Q: What surface of the target does the binder cover?

A: The target is a cupin type-2 domain-containing protein from a Candidatus Rokubacteria bacterium. The binder, an antibody Fv, covers its N-terminus, a histidine-bearing loop and neighbouring strands that mix charged and hydrophobic side chains. All structures and binding effects here are computational predictions, with no experimental measurements behind them.

Q: These are the sequences, numbered sequentially along each chain.

Target: MLEETDRQIDNARVRVTRHRLAPGAHTGFHRHECDYVVVPVTAGRMRTVEGGKELFSDLSSGVAYFRPAGVEHDVFNSGDQELVFVEVEIIR

Starting design: VH: EVQLVQSGAEVKKPGASVKVSCKASGYTFTIFPIYWVRQAPGQGLEWIGEIEPQNGNANFNEKFKSRATLTVDTSTSTAYLELSSLRSEDTAVYYCARLHPTSYWGQGTLVTVSS VL: DIQMTQSPSSLSASVGDRVTITCKASQNVRDRLAWFQQKPGKAPKGLIYSASRLYSGVPSRFSGSGSGTDFTLTISSLQPEDFATYYCQQLKSYPFTFGQGTKVEIK

Here is the predicted structure of the unmutated complex.
């Protein structure tokens, strides 16, 4: 299954996208061309495949984190509940 | 060195089933989805589906969903495509692939369906 | 399904020519676009991922551009080994559809 996305803001400074992943859904492999902030809307568990390796993370609602431009990965909802997060890309 | 090695050519009659294998080596099999693609003679590429070896979840092109089964055997690092109720238009070369972070493709498996 | 339409269907060009192939998606696929090269009797080979990123080992004469619905593959100086059929593929939404292909023939 693939994620559902909703572009909420798209301007010269920021690009904001809400990501919705059903259990077992994933983003598909992609590259981030901008620095970005992830803001979890729901708590949940995700599996990130990056650089030939996998990492499991627990997300807490409202606990944001930063990732640099150049990240290439595929992100899977490895929990049993819907996972929703917002990505804020910083345009330079 | 990453390799995807597929099973050999098959000749089938209409109504039969075929099972194509794709053995992976050179990487941790469970991390990456395996894609299946086919190409009929003289035609373009057609996506069949993908399977996540981690959990066995498969996603299909709706065109194939009623007749196609994707499975994995993680103990042998092998993915399988089974296509049932074969028809002449299923004659094609079938490929497995891992597209990311680097594109690796199996050598292809010709399946010929003829009466 | 997202339809991918390539232009042209075929072309003939000379060694050294700049070749441009376009791919148009029926819906916005952002940058989830790949290009493949296929020679007769061989498996496809990845050239470009994420619309503009070269796969490792792909010669720098290949480049990709575009986002959204309109994409371009460019070969800056065509070489004899570039005789092949080229396919785009969108990787945004299932099914991950391919374009119909563009056959490049050496004049």

How does round one fare, with light-chain Arg32Leu and Ser93Val?

A: It scores far below the starting design, which remains the baseline. Light-chain Arg32, in CDR-L1, hydrogen-bonds to the backbone of target Thr27 and lies against His30, while light-chain Ser93 only grazes target Leu2. The variant has no reliable pose, but leucine cannot supply that hydrogen bond, which may be the cost.

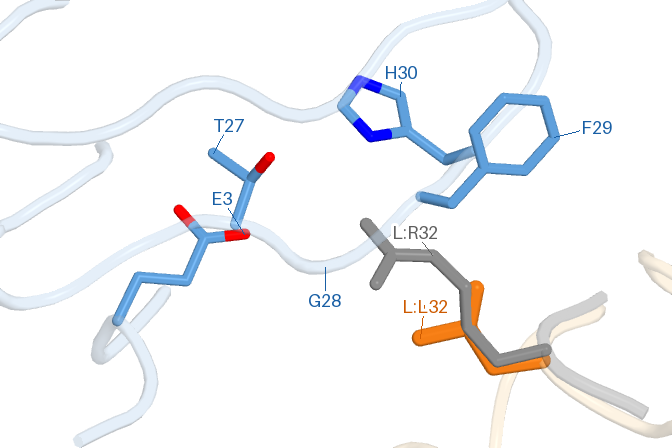
Light-chain Arg32Leu, overlaid on the baseline pose near target Thr27 and His30, with the old side chain gray, the new one orange and target residues blue. Dashes in these pictures mark polar contacts in a single prediction; a bond that most other predictions lack is treated as absent in the text.

Q: What about heavy-chain Thr28Asn with light-chain Arg32Phe?

A: The pair scores far below the baseline, and its placement is uncertain. Heavy-chain Thr28 has no steady target contact, so suspicion falls on the lost arginine. Phenylalanine could stack on target His30 but offers no donor for the Thr27 backbone.

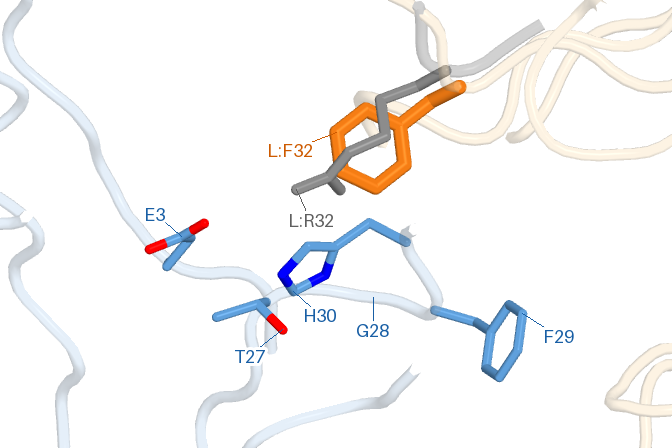
Light-chain Arg32Phe with target Thr27 and His30.

Q: And heavy-chain Glu50Leu with light-chain Arg32Tyr?

A: This also scores far below, without a dependable pose. Leucine cannot keep the hydrogen bond from heavy-chain Glu50 to target His26, and tyrosine lacks arginine's charge and flexibility. Either change could be responsible.

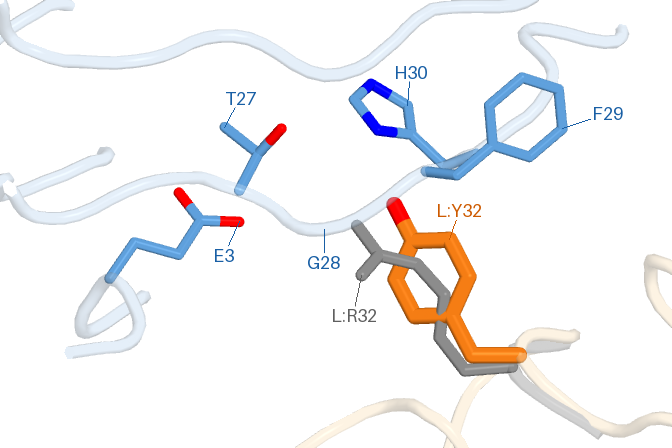
Light-chain Arg32Tyr, overlaid on the baseline pose near target Thr27 and His30.

Q: Round four pairs heavy-chain His100Phe with light-chain Tyr49His. What happens?

A: It scores about level, and neither mutation is kept. Both positions rest against target Phe29 before and after, suggesting that this patch accepts different rings. The shorter light-chain His49 loses tyrosine's packing and hydrogen bond with target Glu72, at no evident net cost.

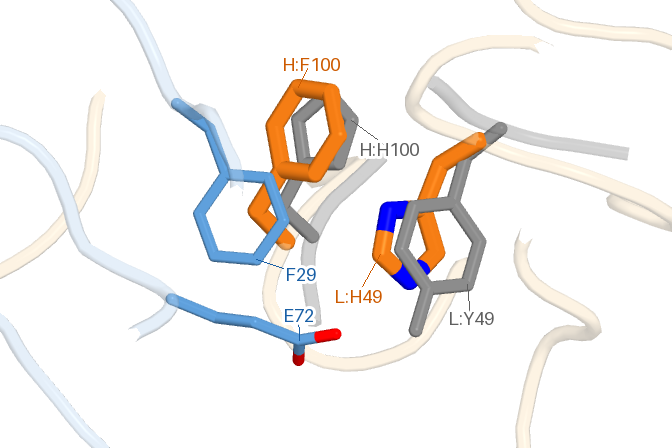
Light-chain Tyr49His and heavy-chain His100Phe with target Phe29 and Glu72.

Q: How do heavy-chain Phe32Tyr and light-chain Arg53Trp do?

A: They score above the baseline and both carry forward. Light-chain Arg53, in CDR-L2, forms a salt bridge with target Glu33 but sits close to the like-charged Arg31. Tryptophan packs against both, plausibly relieving repulsion. Heavy-chain Tyr32 stays on target Val49 and hydrogen-bonds to the Gly52 backbone.

Elsewhere, light-chain Arg30 gains a salt bridge with target Glu3, while heavy-chain Ile31 loses its backbone hydrogen bond to target Arg47. Neither mutation can take sole credit.

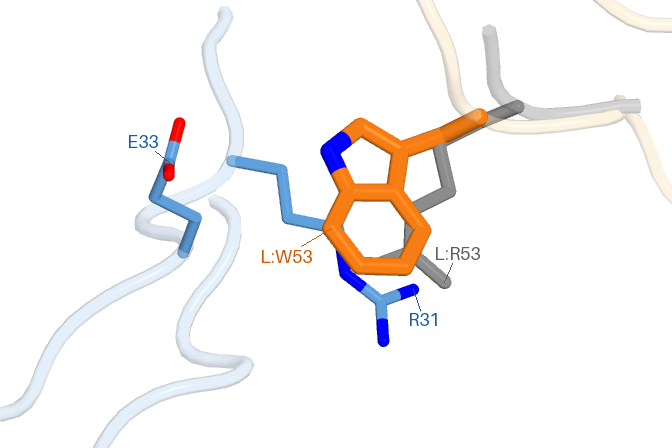
Light-chain Arg53Trp with target Arg31 and Glu33.

Q: What comes of light-chain Ser50Asp and Ser93Asn?

A: The design scores far below the new baseline and has no trustworthy pose. Light-chain Ser50 hydrogen-bonds to the backbone of target Arg31, and a larger, charged group may fit poorly so close to the main chain. Light-chain Ser93 only brushes target Leu2, though its replacement could contribute.

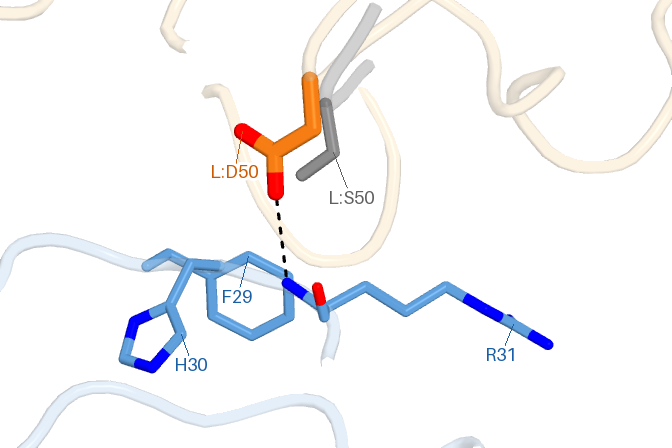
Light-chain Ser50Asp with target Phe29, His30 and Arg31.

Q: And heavy-chain Asn59Lys with light-chain Lys92Glu?

A: The score is essentially unchanged, so the baseline stands. Heavy-chain position 59 skims target Met1 either way. Light-chain Lys92 grazes target Leu2 and Thr5, and glutamate grazes only Leu2. Such marginal contacts may explain why the charge changes matter little.

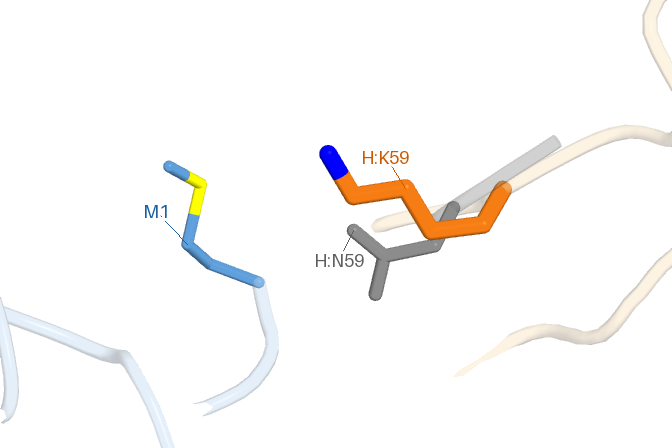
Heavy-chain Asn59Lys with target Met1.

Q: Round eight makes heavy-chain Pro33Leu and Glu52Asp. Where does it land?

A: It scores above, and becomes the baseline. In CDR-H1, Pro33 has no steady contact, whereas leucine reaches the hydrophobic ring of target Phe76. In CDR-H2, Glu52 only skims target Gly24, His26 and Phe76, whereas the shorter aspartate forms a salt bridge with Arg47. Heavy-chain Glu50 also regains its hydrogen bond to target His26. Both the packing and the charge pairing plausibly help.

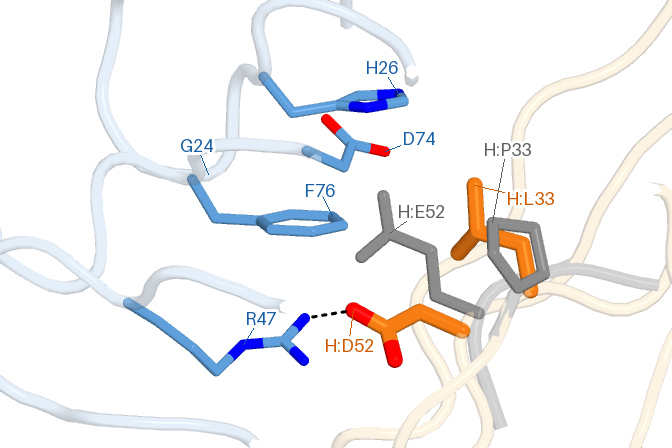
Heavy-chain Glu52Asp and Pro33Leu with target His26, Arg47 and Phe76.

Q: What about heavy-chain Thr30Ser and light-chain Ser50Lys?

A: Together they score far below. Heavy-chain position 30 remains at the fringe, near target Arg47. Light-chain Lys50 leans on target His30 instead of bonding to the Arg31 backbone, and both the His26 hydrogen bond of heavy-chain Glu50 and the Glu3 salt bridge of light-chain Arg30 disappear. A long side chain here may unsettle the wider fit.

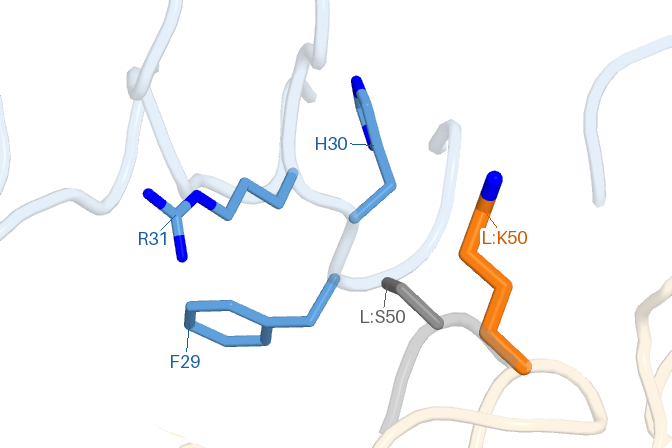
Light-chain Ser50Lys with target Phe29, His30 and Arg31.

Q: How about heavy-chain Asn57Val with light-chain Trp53Arg?

A: That scores below the baseline. Heavy-chain position 57 has no steady contact in either form. Light-chain Arg53 recovers its salt bridge with target Glu33 but also its like-charge encounter with Arg31, and light-chain Arg30 loses its hold on target Glu3 and Thr5. This supports tryptophan at position 53 without isolating it.

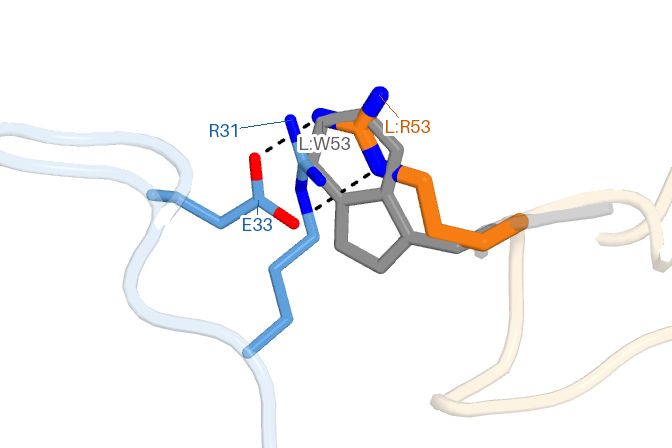
Light-chain Trp53Arg with target Arg31 and Glu33.

Q: And light-chain Arg32Phe with Trp53Lys?

A: The variant scores far below, with no reliable placement. In this baseline, light-chain Arg32 forms a salt bridge with target Glu3 and hydrogen bonds to His30 and the Thr27 backbone, which phenylalanine cannot reproduce. Lysine also replaces the tryptophan on target Arg31 with a positive charge, so both changes are suspect.

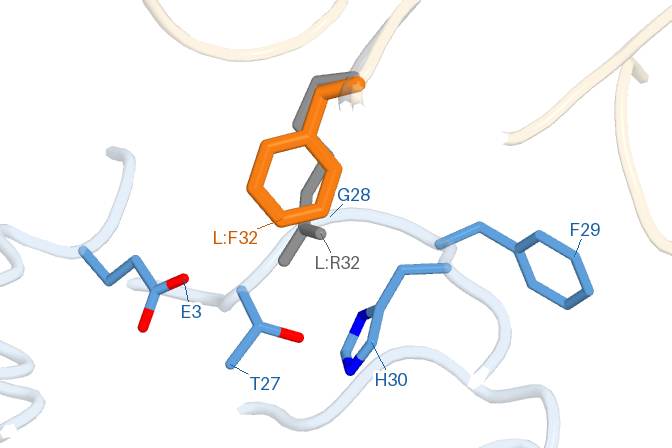
Light-chain Arg32Phe, overlaid on the baseline pose near target Glu3, Thr27 and His30.

Q: Round twelve brings light-chain Ser50Val and Tyr94Ile. What follows?

A: Its score falls far below the baseline. Light-chain Tyr94, in CDR-L3, packs against target Met1 and Leu2 and hydrogen-bonds to His26; isoleucine keeps only Leu2. Light-chain Val50, lacking a hydroxyl, merely brushes target His30 and Arg31. Shorter reach at one position and added bulk at the other could both hurt.

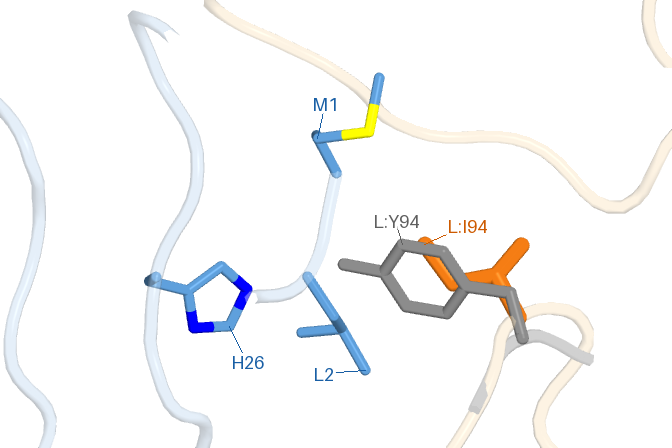
Light-chain Tyr94Ile with target Met1, Leu2 and His26.

Q: What do heavy-chain Tyr32Gln and Leu33Tyr give?

A: They score far below, and no pose is dependable. Glutamine removes the ring that covers target Val49 beside Gly52, while tyrosine may be too bulky where leucine meets Phe76. Without a pose, both explanations are tentative.

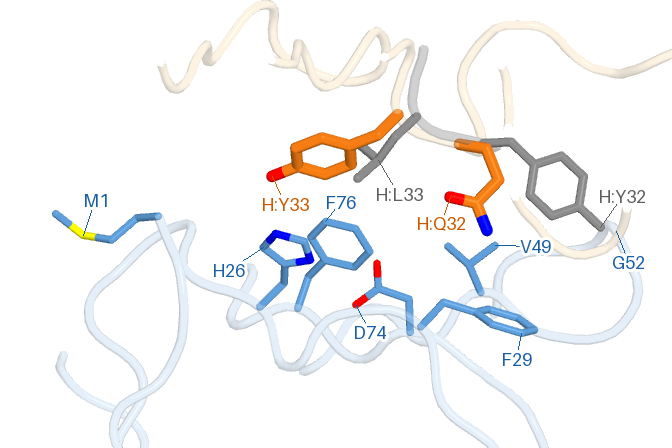
Heavy-chain Leu33Tyr and Tyr32Gln with target Val49, Gly52 and Phe76.

Q: And heavy-chain Gln54Ile with light-chain Asp31Ser?

A: The pair scores about even and is not kept. Isoleucine lies against target Arg47 as glutamine does, and serine gives up aspartate's slight touch on target Arg31. Light-chain Trp53 gains a hydrogen bond to target Glu33, while light-chain Ser50 loses its bond to the Arg31 backbone, with little net effect.

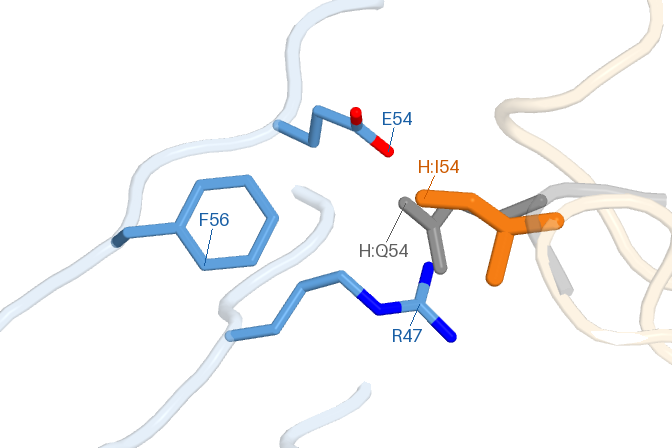
Heavy-chain Gln54Ile with target Arg47, Glu54 and Phe56.

Q: How does heavy-chain Tyr32Phe with light-chain Asp31Ser fare?

A: It scores above the baseline, and both mutations stay. Phenylalanine packs against target Val49 and Gly52 without tyrosine's hydrogen bond, and light-chain Ser31 has no steady contact. Light-chain Arg30 loses its salt bridge with target Glu3, and light-chain Ser50 its bond to the target Arg31 backbone. The contacts do not explain the gain, but those bonds appear dispensable.

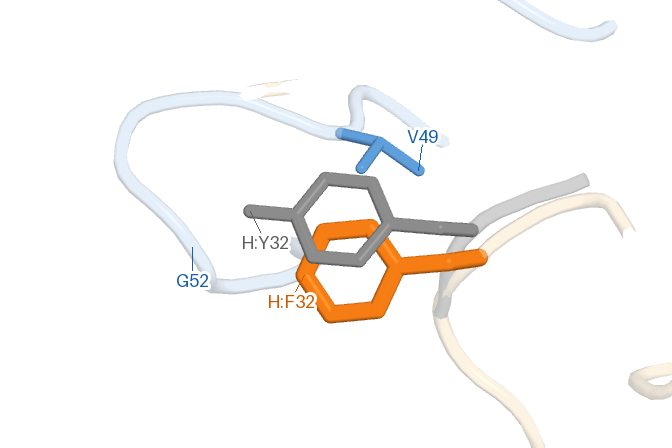
Heavy-chain Tyr32Phe with target Val49 and Gly52.

Q: Which design is best overall?

A: That one, which scores far above the start and has a confidently predicted interface. It carries heavy-chain Pro33Leu and Glu52Asp, and light-chain Asp31Ser and Arg53Trp.

Final design: VH: EVQLVQSGAEVKKPGASVKVSCKASGYTFTIFLIYWVRQAPGQGLEWIGEIDPQNGNANFNEKFKSRATLTVDTSTSTAYLELSSLRSEDTAVYYCARLHPTSYWGQGTLVTVSS VL: DIQMTQSPSSLSASVGDRVTITCKASQNVRSRLAWFQQKPGKAPKGLIYSASWLYSGVPSRFSGSGSGTDFTLTISSLQPEDFATYYCQQLKSYPFTFGQGTKVEIK

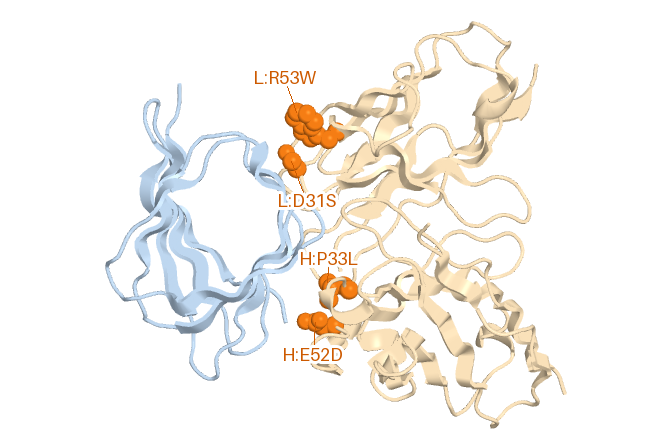
The whole final complex, target pale blue and binder pale orange, with side chains that differ from the start as orange spheres.

Q: What does this target want from a binder?

A: On the heavy chain, the predictions favor hydrophobic Ile31 and aromatic Phe32 over target Val49, Leu33 against target Phe76, Glu50 bonding to target His26, and a short acid, Asp52, facing target Arg47.

On the light chain, they favor Arg32 reaching target Glu3, Thr27 and His30, a small serine at position 50, neutral Trp53 across target Arg31 and Glu33, and Tyr94 spanning target Met1, Leu2 and His26. Rings at heavy-chain 100 and light-chain 49 suit target Phe29.

Since mutations come in pairs, individual preferences are inferences. The predictions argue against replacing light-chain Arg32 with an uncharged, hydrophobic or aromatic residue, enlarging light-chain Ser50, and placing a positive charge beside target Arg31.